Engineer: How does a nanobody grip a patch of this alphaproteobacterial cytochrome c where small nonpolar side chains and exposed backbone lie among charged groups? The sequences follow.

Target: MAGLALAGAAITWAFAPSGGSDVRIAEGRALYAEHCAACHGANLEGQPNWKERLPSGRLPAPPHDETGHTWHHSDRQLIAITKHGPGALVPGYESDMPGFAGVLTDAEIEAVLAYIKSTWPEREHAFQEQRTRADPGP

Starting nanobody: QVQLVESGGGLVQPRGSLRLSCAASGFISSFSFVSWYRQAPGKEREMVSTIFIKSGKSNYSDSVKGRFTISRDNAKNTVYLHMNSLKPEDTAVYYCNARSMKENPWGQGTQVTVSS

Structure prediction before any mutation:
């Protein structure tokens, strides 16, 4: 029993870790639906004609899927945009995206981003990981 | 489509207070969030404050943080902006805007003028 339990525990640990990731992604999906989908689309598709300025001069919400530019940014940049809006990257940039600092915790923002990333094909996911390694946070 | 009507603007002395109202013709609970914007002559429209309707959590631009408070009353389908310690640079037309997956209505605005 002790030897089998140790072997069973090791095998169990080798197959167990996916549950934590799945829970985080499920939380991120729910948070995305509540906070992001009204603008970025329920299927991450963004707004129609998102590359063209509105009459106000502002851009519509872009896709968060592989057809957009979200995967071009490091984690540091995505967190900054989510907390403070796109003006965190482009000083003076005018945007209709509300900042989420004080609305979502850091862990909740990370969960939303994990959900968004989980929808990307391997190429885009790998590209974004490289961007993150090249732009380390504080 | 839900219509939004702002009211409560006017002329006020510096360090004075105003309460703006954004009354909806339908349920504000159908929206993800409601925001107040303002636009001074010759300037870009800027977001002032946002309230997320389900959670009641809100945020503020740095220029108004600590002076303005956004709130909602779901029973009256109204969002408020309580403006305290007003300054001449707060002079602008104030607009409310609501967002859901179905619609993004804007009000027509209410003028706030803080004398200098």
């Amino acid at each position: 029993m002790a030897g089998l339990a140790l072997a069973g525990a090791a095998i169990t640990w080798a197959f167990a870790p996916s549950g934590g990731s799945d829970v985080r992604i499920a939380e991120g999906r729910a948070l995305y639906a509540e906070h992001c989908a009204a603008c970025h689309g329920a299927n991450l598709e963004g707004q129609p004609n998102w590359k063209e300025r509105l009459p106000s001069g502002r851009l519509p919400a872009p896709p968060h899927d592989e057809t957009g530019h979200t995967w071009h940014h490091s984690d540091r940049q995505l967190i900054a945009i989510t907390k403070h809006g796109p003006g965190a990257l482009v000083p003076g940039y005018e945007s209709d995206m509300p900042g989420f600092a004080g609305v979502l915790t850091d862990a909740e923002i990370e969960a939303v981003l994990a959900y968004i990333k989980s929808t990307w094909p391997e190429r885009e996911h790998a590209f974004q990981e490289q961007r993150t390694r090249a732009d380390p946070g504080p | 489509q839900v219509q939004l009507v702002e009211s409560g603007g006017g002329l006020v002395q510096p360090r004075g207070s105003l309460r703006l109202s954004c009354a909806a013709s339908g349920f504000i609970s159908s929206f993800s969030f409601v925001s107040w914007y303002r636009q001074a002559p010759g300037k870009e429209r800027e977001m002032v404050s946002t309230i997320f309707i389900k959670s009641g959590k809100s945020n503020y631009s740095d220029s108004v943080k600590g002076r303005f408070t956004i709130s909602r009353d779901n029973a009256k389908n109204t969002v408020y902006l309580h403006m305290n310690s007003l300054k001449p640079e707060d002079t602008a037309v104030y607009y409310c805007n609501a967002r859901s997956m179905k619609e993004n209505p804007w009000g027509q605005g209410t003028q706030v003028t803080v004398s200098s």

Analyst: It has to cover the nonpolar surface without leaving polar groups buried and unpaired. All structures and binding effects here are computed, not measured. Numbering runs sequentially along each chain, not by an antibody scheme. Each trial alters the reference, the best nanobody so far, which changes only when a variant outranks it.

Engineer: What comes of p.Thr50Tyr in CDR2 with p.Met101Trp in CDR3?

Analyst: The pair ranks far lower, with no reliable pose. In the reference, Thr50 rests on target Pro98, and Met101 on target Ala37, Ala38 and Ala42. Either new ring might be too bulky.

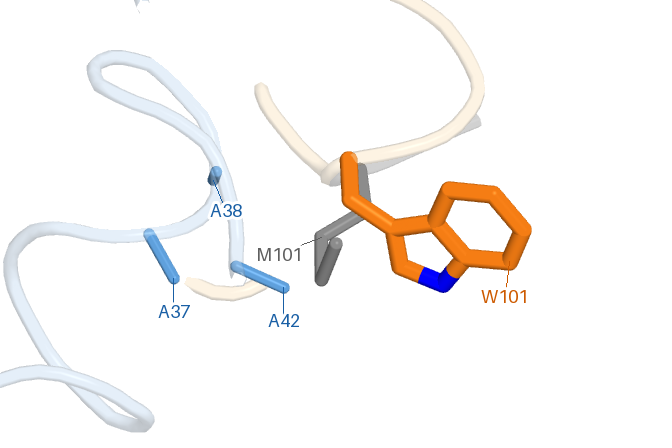
p.Met101Trp overlaid on the earlier pose near target Ala37, Ala38 and Ala42, with the old side chain gray, the new orange and target residues blue. Throughout, dashed lines are the polar contacts of just the one model drawn; the text follows the consensus of the predictions, so the two can differ.

Engineer: And p.Phe52Leu in CDR2 with p.Arg99Gln in CDR3?

Analyst: They are predicted to weaken binding greatly, leaving the pose uncertain. Phe52 ordinarily lies against target His35, Pro98, Phe100 and Val103, and Arg99 against target Ala38 and Cys39. Both replacements are smaller, so lost coverage is plausible.

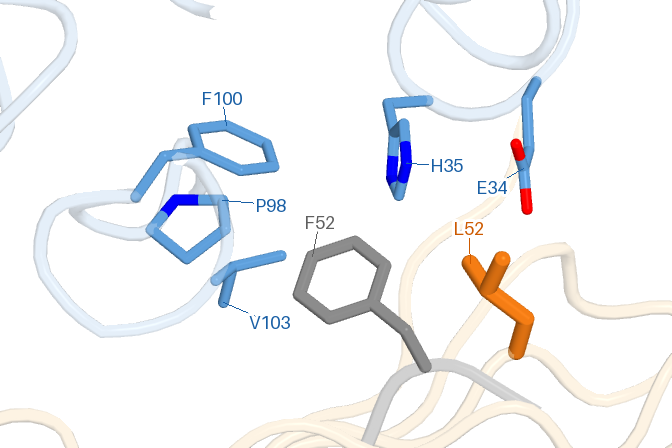
p.Phe52Leu beside target His35, Pro98, Phe100 and Val103.

Engineer: What about p.Phe33Tyr in CDR1?

Analyst: It is a much poorer predicted binder, without a dependable placement. Phe33 touches target Cys39 and Pro98. Tyrosine adds only a hydroxyl, which may find neither room nor a partner there.

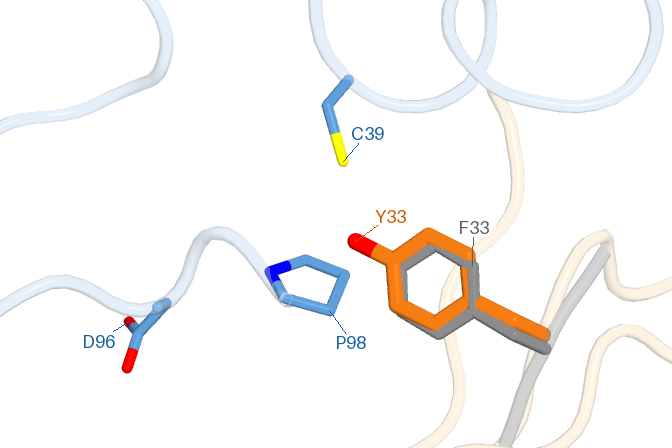
p.Phe33Tyr near target Cys39, Asp96 and Pro98.

Engineer: How do p.Phe52Arg and p.Met101Asp fare?

Analyst: They underperform badly in silico, and no convincing complex emerges. Both put charge where uncharged side chains cover largely nonpolar target surface, which probably makes shedding water costly.

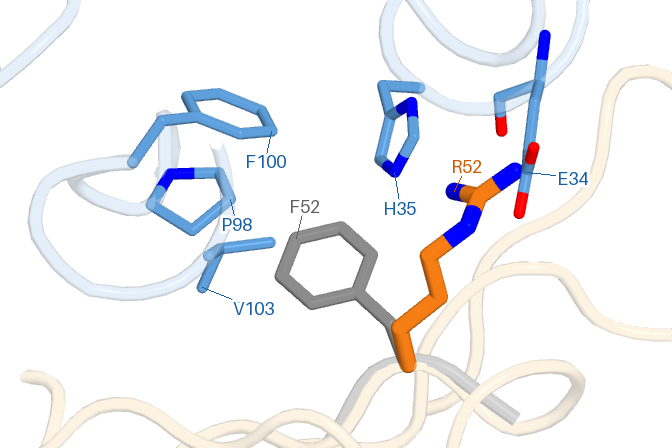
p.Phe52Arg overlaid on the earlier pose near target His35, Pro98, Phe100 and Val103.

Engineer: What does p.Ser32Thr do in CDR1?

Analyst: It is predicted to strengthen binding and becomes the reference. Ser32 grazes target Glu34 and Ala38; threonine, with its extra methyl, also brushes His35. Binder Asn59 moves its hydrogen bond from the backbone of target Gly99 to that of Ala101 and rests against Gly99, while binder Phe52 loses target Pro98. The gain may reflect this resettling.

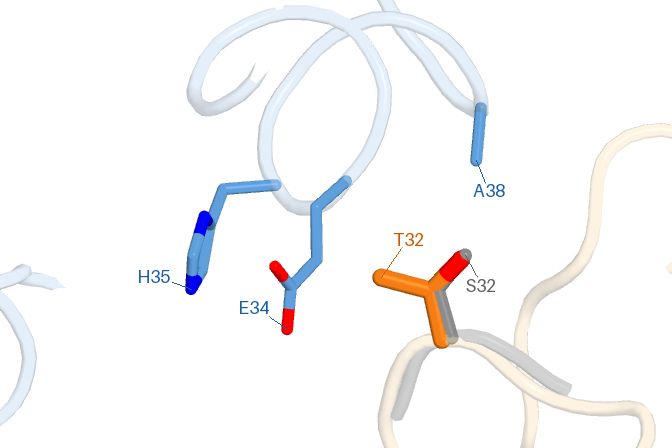
p.Ser32Thr beside target Glu34, His35 and Ala38.

Engineer: Next, p.Lys54Gly in CDR2 with p.Arg99Leu?

Analyst: This variant ranks far lower and cannot be placed reliably. Lys54 only skims target Glu34, while Arg99 lies along target Ala38 and Cys39. Two long, positive side chains go at once, so their contributions cannot be separated.

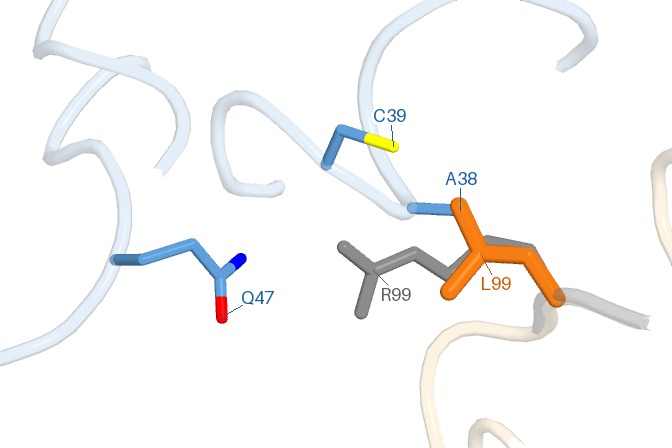
p.Arg99Leu overlaid on the earlier pose near target Ala38, Cys39 and Gln47.

Engineer: And p.Thr50Ser?

Analyst: It is predicted to be strongly deleterious, with the pose in doubt. Serine keeps the hydroxyl but drops a methyl, perhaps leaving too polar a surface facing target Pro98. The old contact alone hardly explains so large an effect.

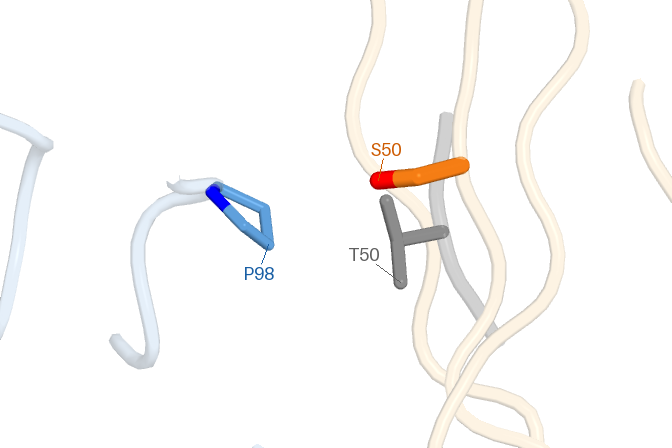
p.Thr50Ser beside target Pro98.

Engineer: What of p.Ser58Ala with p.Asn59Ser, both in CDR2?

Analyst: They outperform the reference in silico and are carried forward. Like serine before it, Ala58 lightly touches target Ala101, Gly102 and Val103. Ser59 hydrogen-bonds to the backbone of target Gly99 rather than Ala101, so the shorter side chain may suit this loop. In the framework, Glu44 leaves target Glu94, and Arg45 loses both its salt bridge to target Asp96 and its proximity to the like-charged target Arg58. Neither replacement can take sole credit.

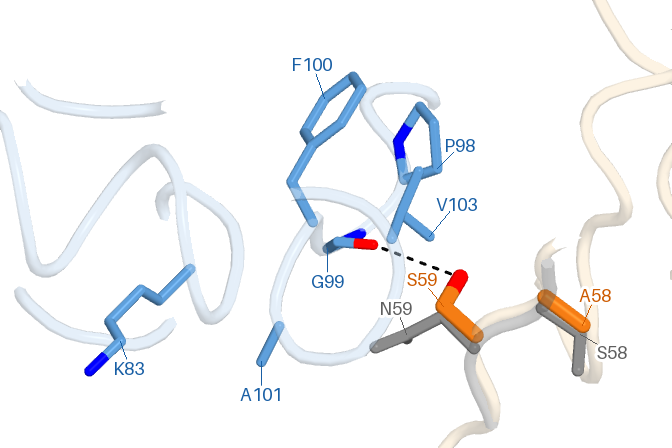
p.Ser58Ala and p.Asn59Ser near target Gly99, Ala101 and Val103.

Engineer: How about p.Phe52Arg with p.Met101Asn?

Analyst: The result is a far poorer predicted binder, with no trustworthy pose. Arginine again replaces the ring against target Phe100 and Val103, and asparagine, though uncharged, is still polar beside target Ala37 and Ala38. Either mismatch could be responsible.

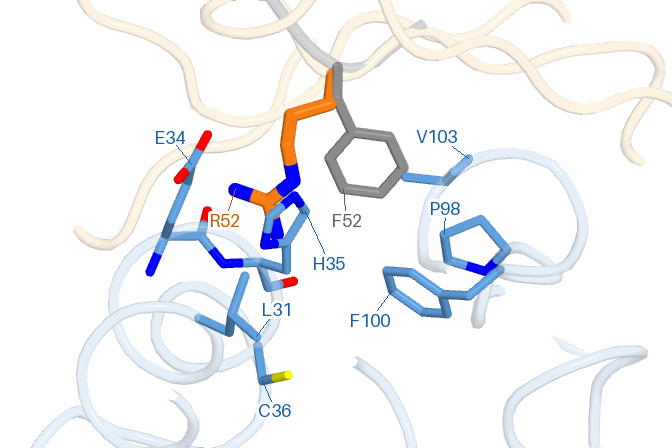
p.Phe52Arg overlaid on the earlier pose near target His35, Pro98, Phe100 and Val103.

Engineer: And p.Lys54Asn with p.Arg99Val?

Analyst: They are predicted to weaken binding sharply. Asn54 skims target Glu34 as lysine does, but without the charge. In this reference, Arg99 hydrogen-bonds to target Gln47 and the Ala38 backbone; valine loses those bonds and only grazes Ala38 and Cys39. That is the more visible loss, though it is not isolated.

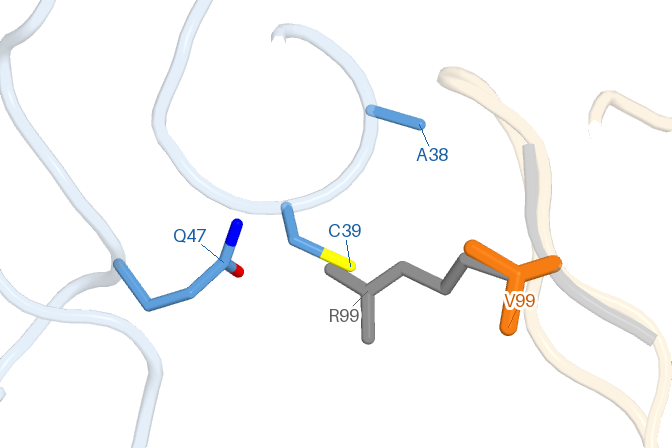
p.Arg99Val beside target Ala38, Cys39 and Gln47.

Engineer: What happens with p.Phe52Trp and p.Ala58Phe?

Analyst: They rank much lower. Trp52 meets the same target residues as phenylalanine, but Phe58 keeps only a faint contact with target Val103. Binder Ser59 loses its bond to target Gly99, while binder Lys57 gains one to the target Val103 backbone. The added bulk may displace CDR2.

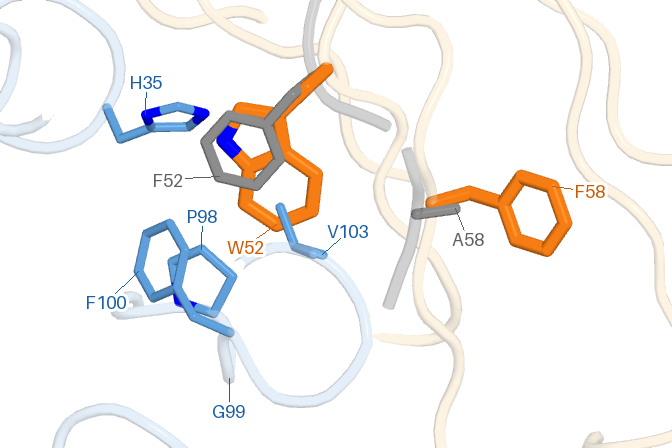
p.Phe52Trp and p.Ala58Phe near target His35, Pro98, Gly99, Phe100 and Val103.

Engineer: And p.Lys54Tyr?

Analyst: It underperforms heavily in silico. Both side chains just reach target Glu34, and binder Glu44 regains contact with target Glu94. These contacts explain little, though losing a positive charge near Glu34 may matter.

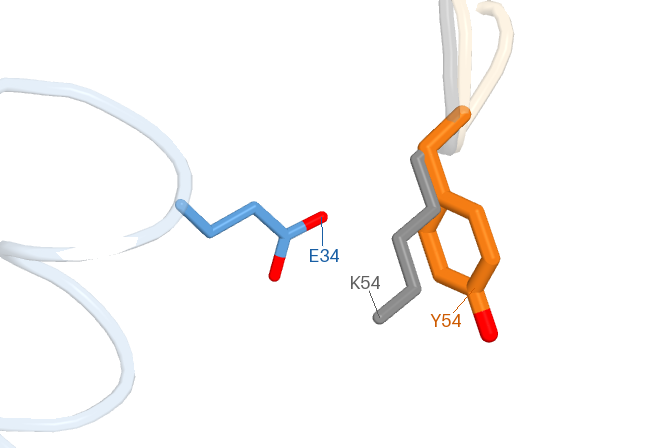
p.Lys54Tyr beside target Glu34.

Engineer: What does p.Met101Gly do?

Analyst: It is predicted to be highly deleterious. Methionine covers target Ala37 and Ala38, whereas glycine scarcely reaches Ala38. Binder Thr32 settles onto that alanine, but binder Arg99 loses its hydrogen bonds. Methionine may therefore both supply nonpolar contact and steady CDR3.

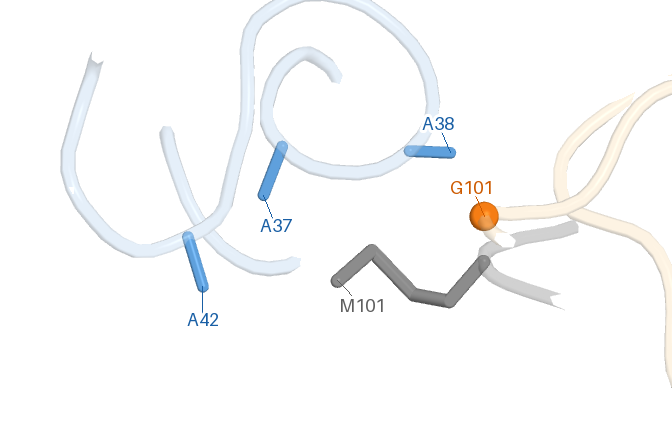
p.Met101Gly near target Ala37, Ala38 and Ala42.

Engineer: How do p.Ala58Asn and, in CDR3, p.Ser100Asn compare?

Analyst: They rank lower. Asn58 loses alanine's light touch on target Ala101 but keeps Gly102 and Val103, and Asn100 brushes target Ala38 as serine does. Neither amide gains a hydrogen bond to the target; otherwise the contacts give little explanation.

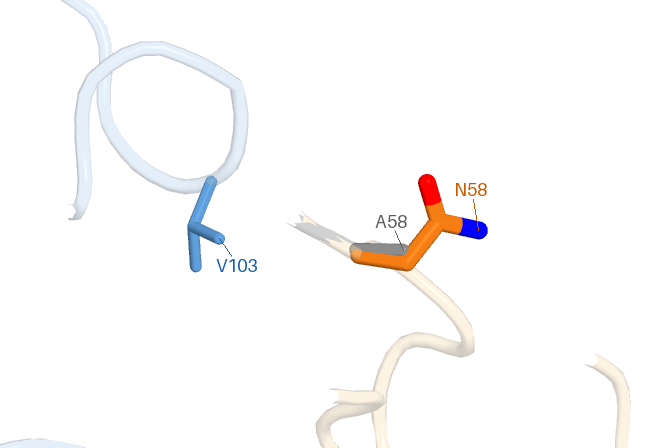
p.Ala58Asn beside target Val103.

Engineer: What about p.Ser59Tyr?

Analyst: It is a much poorer predicted binder, and its position is unresolved. Serine bonds to the backbone of target Gly99. Tyrosine holds its hydroxyl much farther out, on a ring that probably cannot fit there.

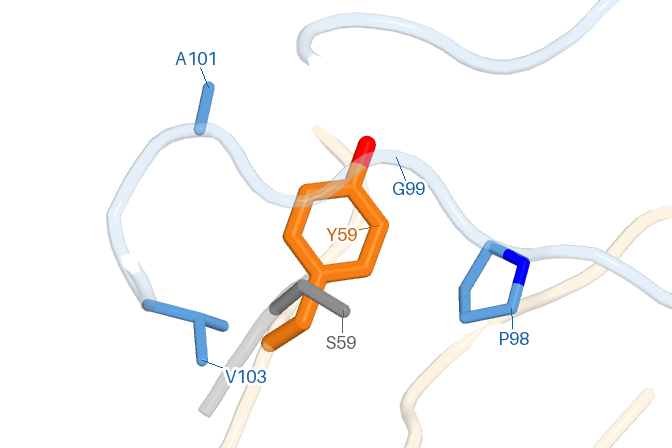
p.Ser59Tyr near target Pro98, Gly99, Ala101 and Val103.

Engineer: And p.Lys57Phe in CDR2?

Analyst: It is predicted to weaken binding severely, giving no credible pose. Lys57 lies against target Val103. A flexible chain can cover valine while keeping its charge in water, which a rigid ring may be unable to mimic.

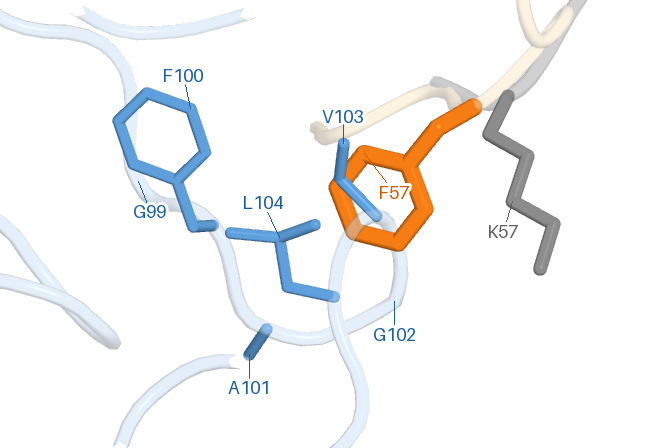
p.Lys57Phe overlaid on the earlier pose near target Gly102, Val103 and Leu104.

Engineer: What comes of p.Phe33Met with p.Thr50Ala?

Analyst: The pair is predicted to be beneficial and becomes the reference. Met33 keeps target Pro98 but gives up Cys39. Ala50 touches Pro98 more lightly than threonine, and binder Thr32 now rests on target Ala38. A flexible chain and a small neighbour without a hydroxyl may fit around the proline better, although neither is tested alone.

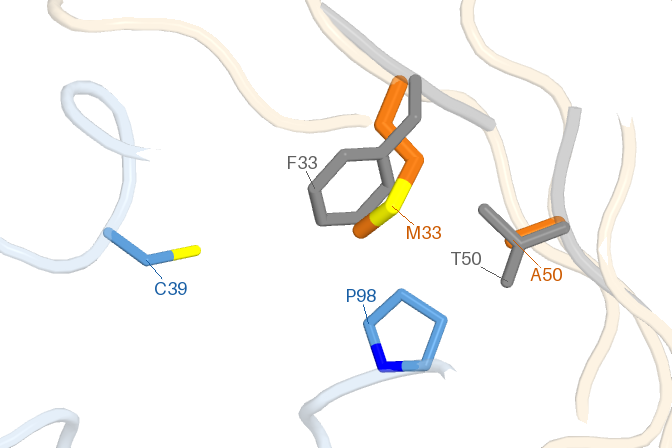
p.Phe33Met and p.Thr50Ala near target Cys39 and Pro98.

Engineer: And p.Thr32Tyr with p.Ala50Phe?

Analyst: They underperform greatly in silico, with no secure pose. Rings replace small side chains facing target Ala38 and Pro98, so crowding at either spot is plausible.

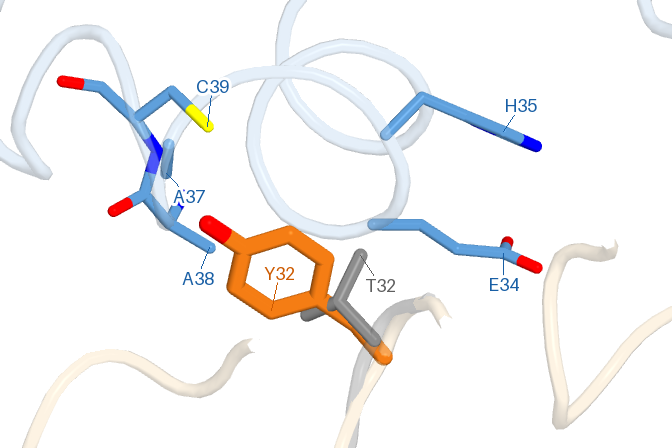
p.Thr32Tyr overlaid on the earlier pose near target Glu34, His35 and Ala38.

Engineer: Which design is best overall?

Analyst: The one carrying p.Ser32Thr, p.Phe33Met, p.Thr50Ala, p.Ser58Ala and p.Asn59Ser. It ranks far higher than the start, with a confidently predicted interface.

Final nanobody: QVQLVESGGGLVQPRGSLRLSCAASGFISSFTMVSWYRQAPGKEREMVSAIFIKSGKASYSDSVKGRFTISRDNAKNTVYLHMNSLKPEDTAVYYCNARSMKENPWGQGTQVTVSS

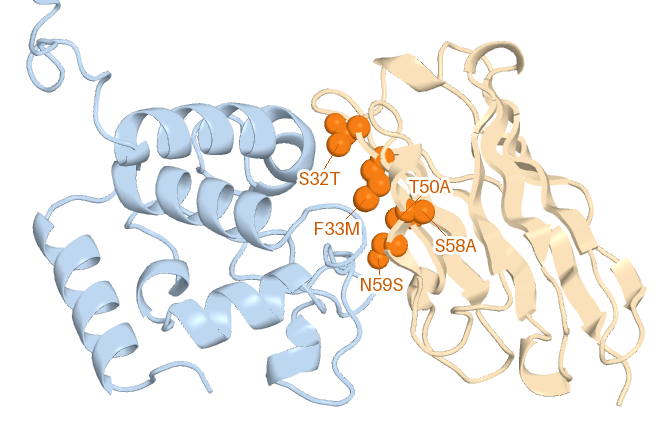
The final complex, with the target pale blue, the binder pale orange and side chains that differ from the start as orange spheres.

Engineer: So what does this target want from a binder?

Analyst: The predictions favor nonpolar cover around target Pro98, from binder Met33, Met47 and Phe52, with a small Ala50 alongside. Phe52 also spans target His35, Phe100 and Val103, while binder Thr32 and Met101 cover the helix around target Ala38.

The favored polar contacts run from binder Arg99 to target Gln47 and the Ala38 backbone, from a short Ser59 to the target Gly99 backbone, and from framework Tyr37 to target Asp96. The binder's lysines at 54 and 57 are best kept, beside target Glu34 and Val103, and its position 58 kept small.

On the binder, the predictions disfavor tyrosine at 33, 54 or 59, phenylalanine at 57, serine at 50 and glycine at 101. Rings at 32, 50 or 58, and any change to Phe52 or Arg99, also look unfavorable, but that evidence comes only from paired replacements.